# A nanobody against a putative pterin-4-alpha-carbinolamine dehydratase

The site on this Rhodospirillales protein, a putative pterin-4-alpha-carbinolamine dehydratase, mixes acids, bases and histidines with small nonpolar patches, spread over helices and loops. A binder has to cover the nonpolar parts without stranding the polar groups beside them. All structures and outcomes here are computed, so a prediction, not an assay, decides each verdict.

Target sequence: MSDRLVGAHRQTALKELHGWSEVLERDAIRKTYHFADFPAAWGFMNQVALLAEKTGHHPEWFNDLGRVEVILYTRSADAVTPADIEFAHRLDQMAPLHDR

Starting nanobody: EVQLVESGGGLVQPGGSLRLSCAASGRTFNTIYMGWYRQAPGKGRELVAGIFRRTGLKGYADSVKGRFTISRDNAKNTLYLQMNSLRPEDTAVYYCAFWLAGPAGSREPYYIYWGQGTLVTVSS

Computed backbone of the complex, before any changes:
């Protein structure tokens, strides 16, 4: 609870992220990544899995061919914390640029 | 192990200014987020301002936005809080906190290290 990111600071942090939004009726954030094909999506998921084990921070996620949907929150806080914002930035750095 | 030492608190009149410092020592290389928190008597601890290590993005509680400024000196490993236009409701013990990423294989994504606090009293 005290670890929860709230208010204007939360909104500012989300505005700095691209494509991440609030999940309805949950204290969590989400993003959908689109890849050219399944091998690209799978490669991304493997990188995220390694990051998750290294950091102790595991997403909820779903994959359908080139699409990967990710939901982030901190399980021990049952809320979005600064750690979720950090993890989201790291995921975005692993994803391919949609422009070349 | 991280050690945090706050300084700069004191008694100040409404409208005055104070600058808080938080000197960090120890193993701080895994820091992901740093912030100032405060706790008034009989109230819960609240985040006042924070900085994300990776991006440098700063954020503030609504109650202090426009009056307080958080900053960091990476070379000195020191976090600052400049508090201007102080009000009686800003009276609290102010705590510095560093959030560190958990060790590899941890079930916890972070650990928070706290300073012992510095008292700010705003009174005429």
């Amino acid at each position: 609870m005290s670890d929860r990111l709230v208010g204007a600071h939360r909104q500012t942090a989300l505005k700095e992220l691209h494509g991440w939004s609030e999940v309805l009726e949950r204290d969590a954030i989400r993003k959908t990544y689109h890849f050219a094909d399944f091998p690209a999506a799978w490669g991304f998921m493997n990188q995220v899995a390694l990051l998750a084990e290294k950091t102790g921070h595991h997403p909820e996620w779903f994959n359908d061919l080139g699409r990967v949907e990710v939901i982030l929150y901190t399980r021990s806080a049952d809320a979005v914390t600064p750690a979720d914002i950090e993890f989201a930035h790291r995921l975005d750095q692993m994803a391919p640029l949609h422009d070349r | 192990e991280v050690q945090l030492v706050e300084s700069g608190g004191g008694l100040v009149q409404p409208g005055g200014s104070l600058r808080l410092s938080c000197a960090a020592s120890g193993r701080t290389f895994n820091t992901i987020y740093m912030g100032w928190y405060r706790q008034a008597p009989g109230k819960g601890r609240e985040l006042v301002a924070g900085i994300f290590r990776r991006t440098g993005l700063k954020g503030y509680a609504d109650s202090v936005k426009g009056r307080f400024t958080i900053s960091r000196d990476n070379a000195k490993n020191t976090l600052y809080l400049q508090m201007n236009s102080l009000r009686p409701e800003d009276t609290a013990v102010y705590y510095c906190a560093f959030w560190l990423a958990g060790p590899a294989g941890s079930r916890e994504p972070y650990y928070i290290y706290w300073g012992q606090g510095t008292l700010v009293t705003v009174s005429s």

Numbering runs sequentially along each chain and follows no antibody scheme. Every mutation is in the binder, and each trial is built on and compared with the running best, initially the starting nanobody.

## CDR2 and the target's helices

Problem: Binder G50 only grazes target H9. Is G50K predicted to reduce binding?

Solution: Yes, it reduces predicted binding sharply. The variant has no reliable pose. A long, charged lysine probably finds too little room where glycine sits.

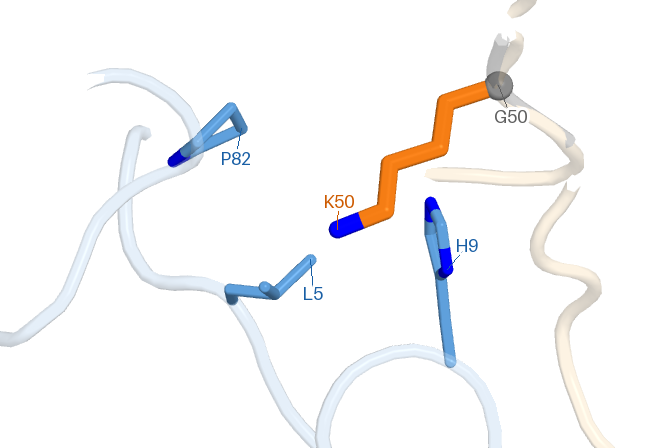
G50K overlaid on the earlier pose near target L5, H9 and P82, with the old side chain gray, the new one orange and target residues blue. Throughout, dashed lines are the polar contacts of just the one model drawn; a bond that most other predictions lack is treated as absent in the text.

Problem: Binder R54 lies against target E86, H89 and R90. It forms a salt bridge with E86 and a hydrogen bond to Q93, but sits near the like charge of R90. Would you expect R54G to help the binder engage?

Solution: No, predicted engagement seems unaffected, and R54 stays. Glycine makes only a backbone hydrogen bond to target E86. Arginine's attractions may be largely offset by repulsion from R90.

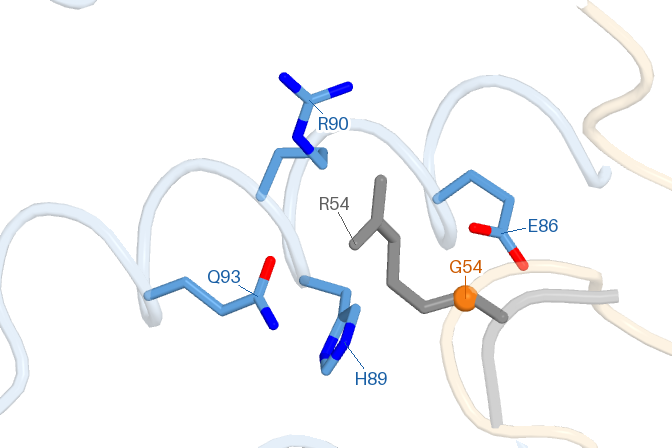
R54G beside target E86, H89, R90 and Q93.

Problem: Binder R54 pairs with target E86, W99 rests on target D3, T81 and P82, and A104 brushes target E53 and K54. Is combining R54Y, W99I and A104T neutral for predicted binding?

Solution: No, it is computed to be highly detrimental, and no dependable complex emerges. Isoleucine may cover too little of tryptophan's patch, but the three effects cannot be separated.

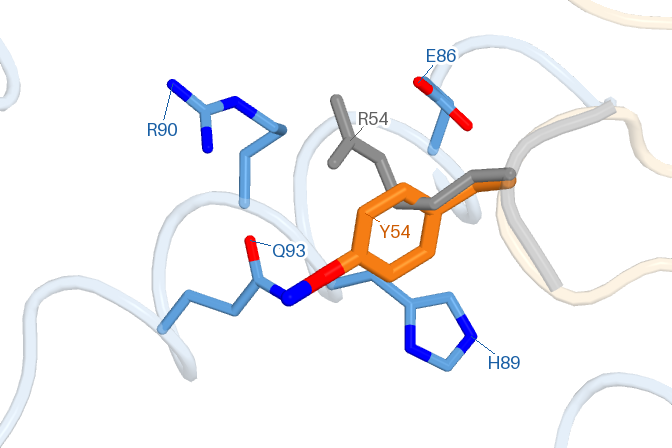
R54Y with target E86, H89, R90 and Q93.

Problem: Binder F52 nestles among target H9, A13, P82 and I85, R54 pairs with target E86, and P109 leans on target H57. F52M, R54K and P109T: keep or toss?

Solution: Toss; predicted binding worsens greatly, and the pose is uncertain. Lysine preserves the charge, so losing a flat aromatic ring or a loop-stiffening proline seems a likelier cause, though neither is tested alone.

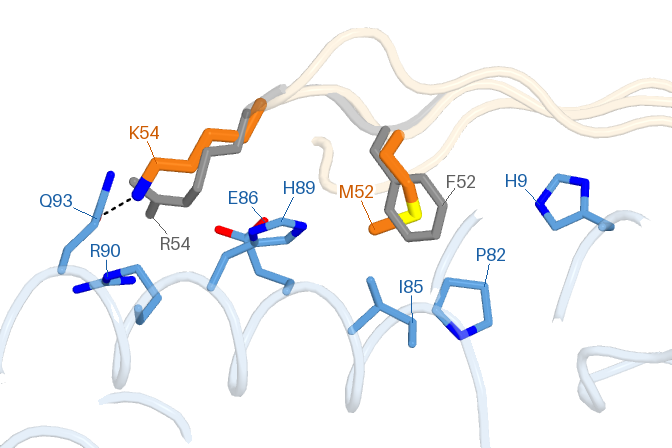
F52M and R54K among target H9, P82, I85, E86, H89, R90 and Q93.

Problem: Binder Y33 hydrogen-bonds to target H9 and lies against H9 and P82, a patch it shares with binder F52. Binder R54 meets target E86. I'm curious: do Y33M, F52I and R54Y together leave the target bound more firmly?

Solution: No, far less firmly, by prediction. The model finds no convincing placement. Removing both rings around target H9 and P82 plausibly spoils the fit, and R54Y may contribute.

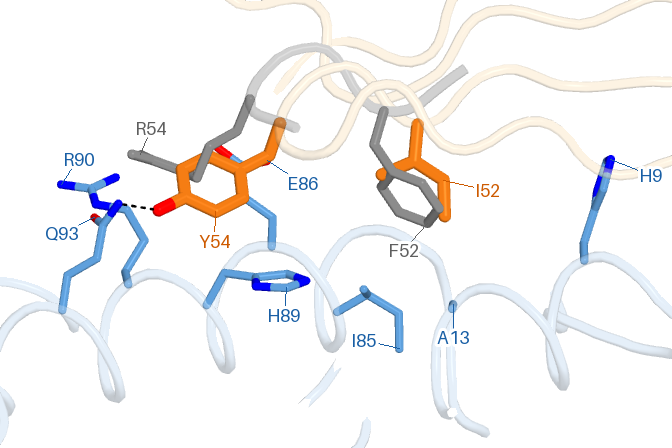
R54Y and F52I near target H9, A13, I85, E86, H89, R90 and Q93.

Problem: Besides binder R54's pairing with target E86, binder G59 skims target H9 and binder I112 skims target D3. What is the expected affinity change for R54Y, G59V and I112L?

Solution: A large predicted decrease, with no trustworthy pose. R54Y recurs in poorly performing combinations, but never appears alone. Since glycine is tolerated at 54, any harm would more likely come from tyrosine's bulk than from the lost salt bridge. Valine could also crowd position 59.

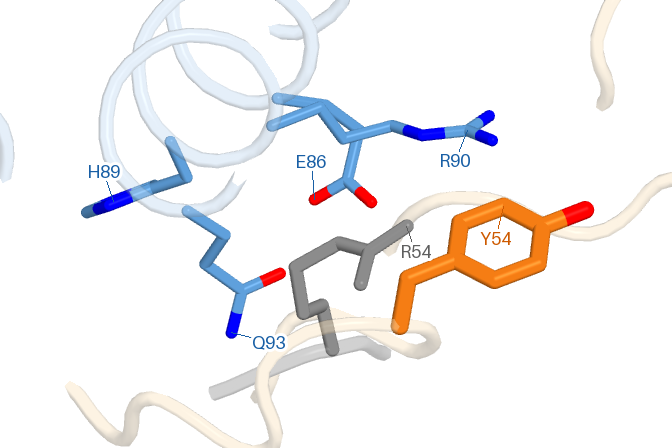
R54Y facing target E86, H89, R90 and Q93.

## The surface around target P82

Problem: Binder F52 contacts target H9, A13, P82 and I85. Binder A104 lightly touches target E53 and K54, and binder R107 grazes target G56. Are F52Y, A104G and R107K predicted to reduce binding?

Solution: Yes, the predicted reduction is large. Y52 keeps the same neighbors, G104 brushes only K54, and K107 still grazes G56. Elsewhere, binder R54 stops packing against target E86 and R90. The added hydroxyl may suit the largely nonpolar patch poorly and shift CDR2, but the contacts do not identify a culprit.

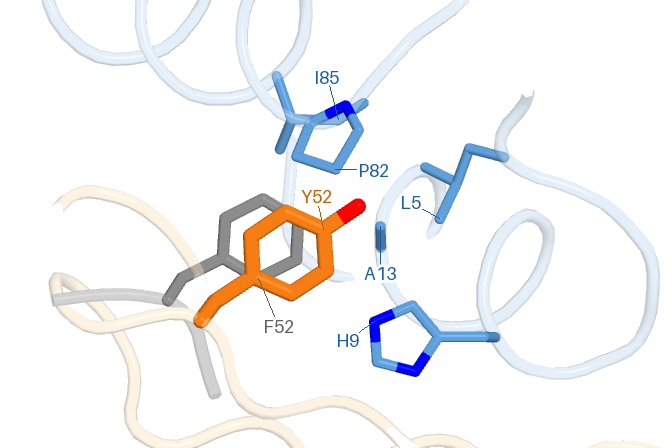
F52Y amid target L5, H9, A13, P82 and I85.

Problem: Binder L57 lies along target T12, A13 and E16, W99 covers target D3, T81 and P82, and A104 skims target E53 and K54. Would you expect L57F, W99M and A104T to help engagement?

Solution: No, they should hinder it severely, and the modelled pose is unreliable. Phenylalanine may be too bulky against the helix, or methionine too slender to replace tryptophan. The share of each mutation is unknown.

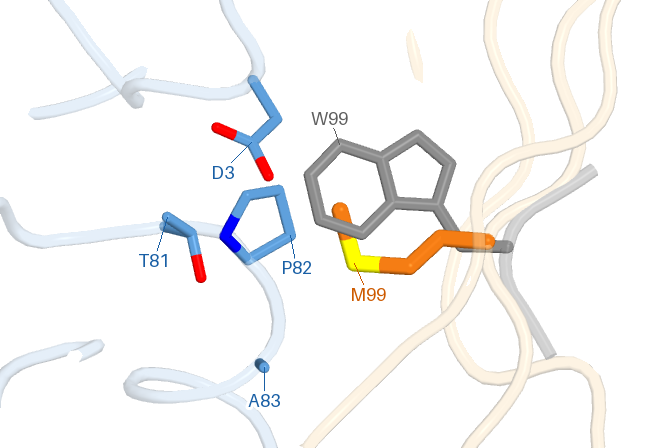
W99M beside target D3, T81, P82 and A83.

Problem: Binder Y33 hydrogen-bonds to target H9, which binder G59 just reaches. Binder Y110 hydrogen-bonds to target D3 and rests on D3, T74 and A83. Is the set Y33N, G59T and Y110R neutral for predicted binding?

Solution: No, it is strongly detrimental in the model, which settles on no clear pose. Arginine could in principle pair with D3, but losing both tyrosines probably sacrifices too much packing. Threonine may also crowd position 59.

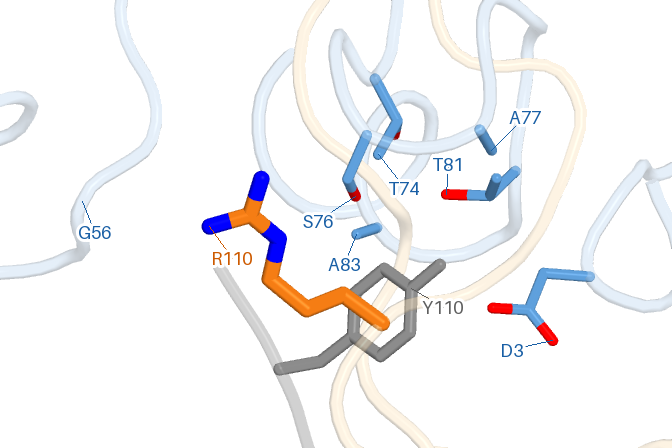
Y110R overlaid on the earlier pose, near target D3, T74, S76, T81 and A83.

## Along CDR3

Problem: Binder G102 has only a glancing contact with target K54. G102S: keep or toss?

Solution: Either. Predicted binding is about unchanged, and the running best retains glycine. Serine makes no lasting contact, and the backbone hydrogen bond from binder G105 to target E53 disappears, apparently at little net cost.

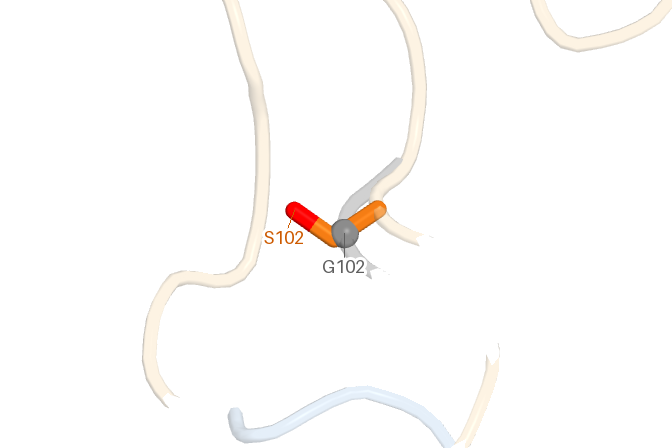
G102S, with no target residue close enough to draw.

Problem: Binder W99 spans target D3, T81 and P82. Does W99F leave the target bound more firmly than the running best does?

Solution: No, less firmly, according to the prediction. Phenylalanine retains D3 and P82 but loses T81, which binder Y110 now contacts. This isolated mutation suggests that tryptophan's larger ring system matters, consistent with the combinations containing W99I and W99M.

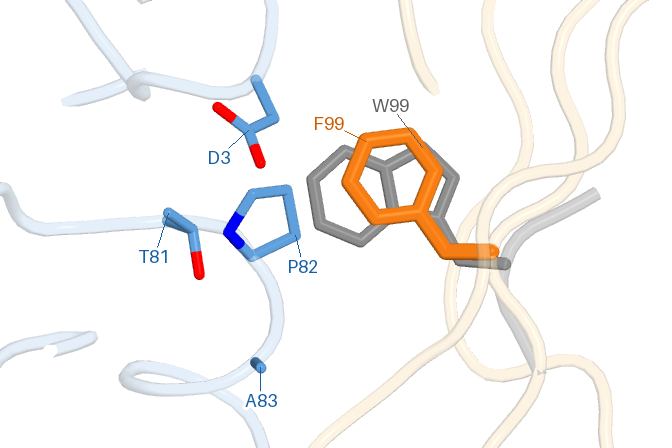
W99F against target D3, T81, P82 and A83.

Problem: Binder Y111 makes no persistent contact with the target. What is the expected affinity change for Y111T?

Solution: A predicted increase, and this variant becomes the running best. Threonine has no steady target contact either, but new backbone-to-backbone hydrogen bonds join binder G102 to target T55 and binder A104 to target K54. The smaller side chain probably lets CDR3 settle closer to the end of that helix.

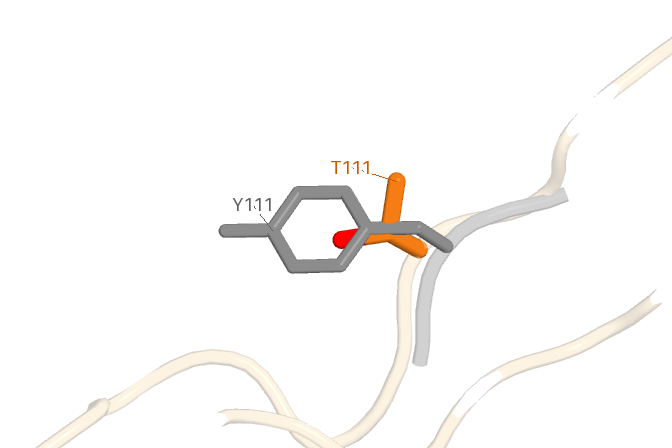
Y111T, with no target residue near enough to show.

## Around the binding loops

Problem: Binder K58 makes slight contact with target H9 and T12. Is K58T predicted to reduce binding?

Solution: No, predicted binding holds. Threonine brushes the same residues, suggesting that lysine's length and charge add little here. The running best keeps K58.

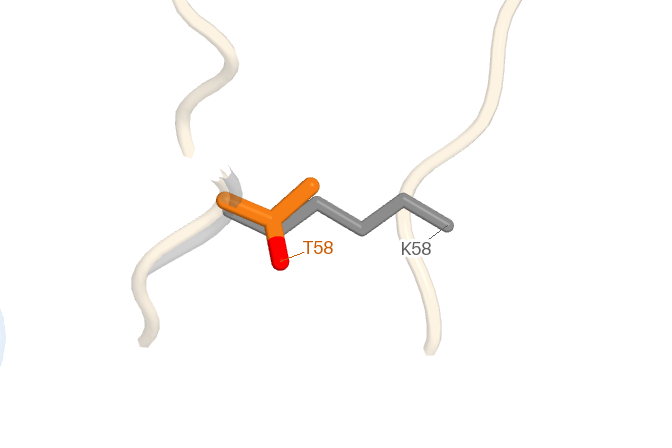
K58T, with no target residue within drawing range.

Problem: Binder A104 now shares a backbone hydrogen bond with target K54. Would you expect A104P to help engagement?

Solution: No, engagement seems unaffected in the model, and A104 stays. Proline, which has no backbone NH, loses that bond and only skims target E53 and K54. Binder R54 regains its hydrogen bond to target Q93, absent in the running best, which may compensate.

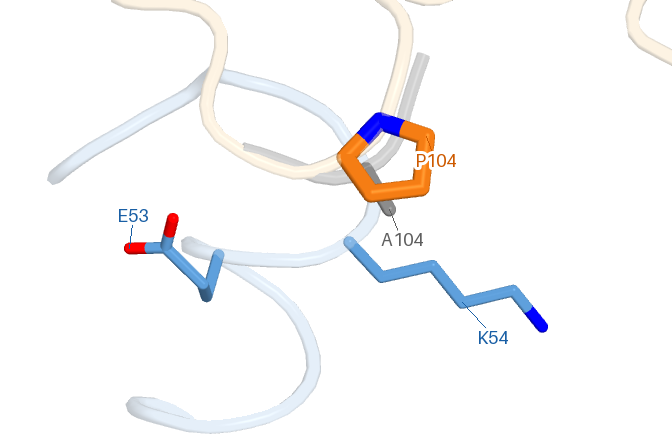
A104P next to target E53 and K54.

Problem: Binder Y33 hydrogen-bonds to target H9 and packs against H9 and P82. Binder G59 and I112 graze target H9 and D3, respectively. Are Y33W, G59M and I112L together neutral for predicted binding?

Solution: No, they are predicted to be very detrimental, leaving the pose in doubt. Enlarging both 33 and 59 may overcrowd target H9, though no single mutation can be blamed.

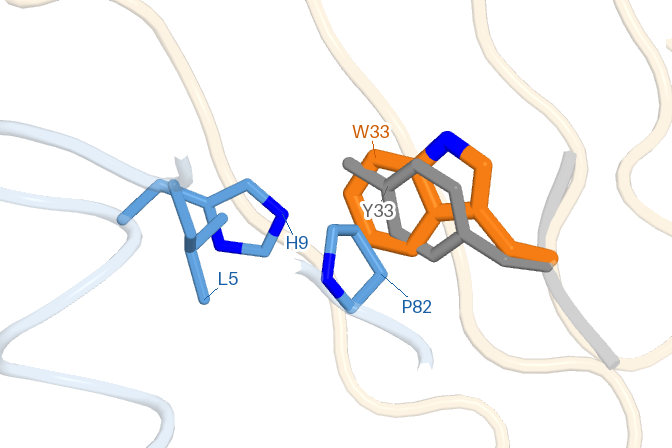
Y33W overlaid on the earlier pose, beside target L5, H9 and P82.

Problem: Binder L100 has no stable target contact, A101 just reaches target T55, and P103 brushes target E53 and K54. L100V, A101E and P103G: keep or toss?

Solution: Keep; predicted binding improves, and all three enter the running best. V100 still makes no steady contact. E101 presses against target T55 and forms a salt bridge with target R90, despite the nearby negative charge of E86. G103 skims target E53 through G56, and binder R54 again hydrogen-bonds to target Q93. The new charge pair and a more flexible loop are plausible explanations, but neither is isolated.

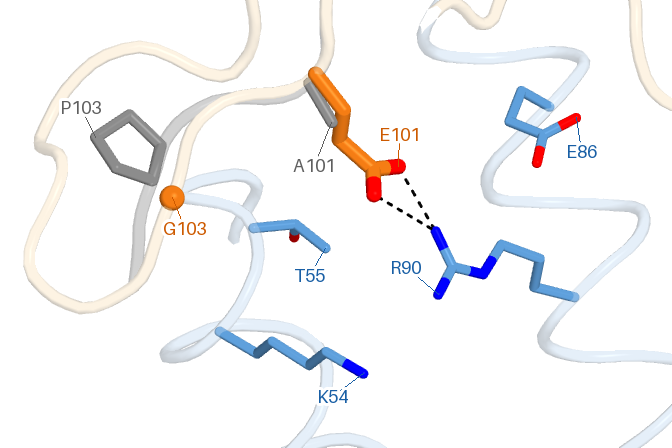
A101E and P103G near target K54, T55, E86 and R90.

Problem: Binder A104 bonds through its backbone to target K54, E108 hydrogen-bonds to target S76, and P109 rests on target H57. Do A104L, E108R and P109M leave the target bound more firmly?

Solution: No, much less firmly in the prediction, with no credible pose. Added bulk, a reversed charge and the loss of proline could each disturb CDR3. The mutations are discarded.

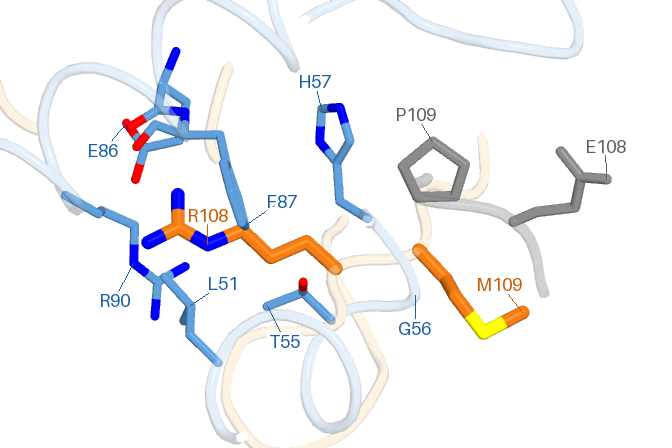
P109M and E108R overlaid on the earlier pose, near target L51, T55, G56, H57, E86, F87 and R90.

## What the target wants

The overall best design carries L100V, A101E, P103G and Y111T. Its predicted binding is far better than that of the starting nanobody, and its modelled interface is confident.

Final nanobody: EVQLVESGGGLVQPGGSLRLSCAASGRTFNTIYMGWYRQAPGKGRELVAGIFRRTGLKGYADSVKGRFTISRDNAKNTLYLQMNSLRPEDTAVYYCAFWVEGGAGSREPYTIYWGQGTLVTVSS

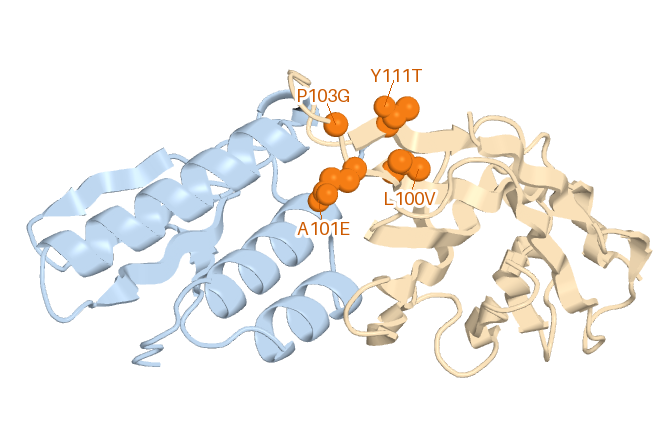
The final complex, with the target pale blue, the binder pale orange and side chains that differ from the start as orange spheres.

The predictions favor an aromatic core around target P82: binder Y33 bonded to target H9, F52 against A13 and I85, W99 across D3 and T81, and Y110 bonded to D3. Only W99 is tested alone, and there tryptophan outperforms phenylalanine. Nonpolar binder I32 and L57 flank this core, while framework Y37, R45 and W114 contact target M1.

In CDR3, the predictions favor threonine over tyrosine at 111, with the loop's backbone bonding to target E53 and K54. An acid at 101 facing target R90 is favored in company with V100 and G103. Binder E108 and P109 supply contacts to target S76 and H57. Positions 54, 58, 102 and 104 each tolerate the one substitution tried alone, even where it removes a salt bridge or hydrogen bond.

The predictions argue against lysine at binder position 50 and a smaller ring at 99. More tentatively, because the evidence comes from combinations, they discourage replacing the other core aromatics, placing tyrosine at 54, adding bulk at 59, or changing E108 and P109.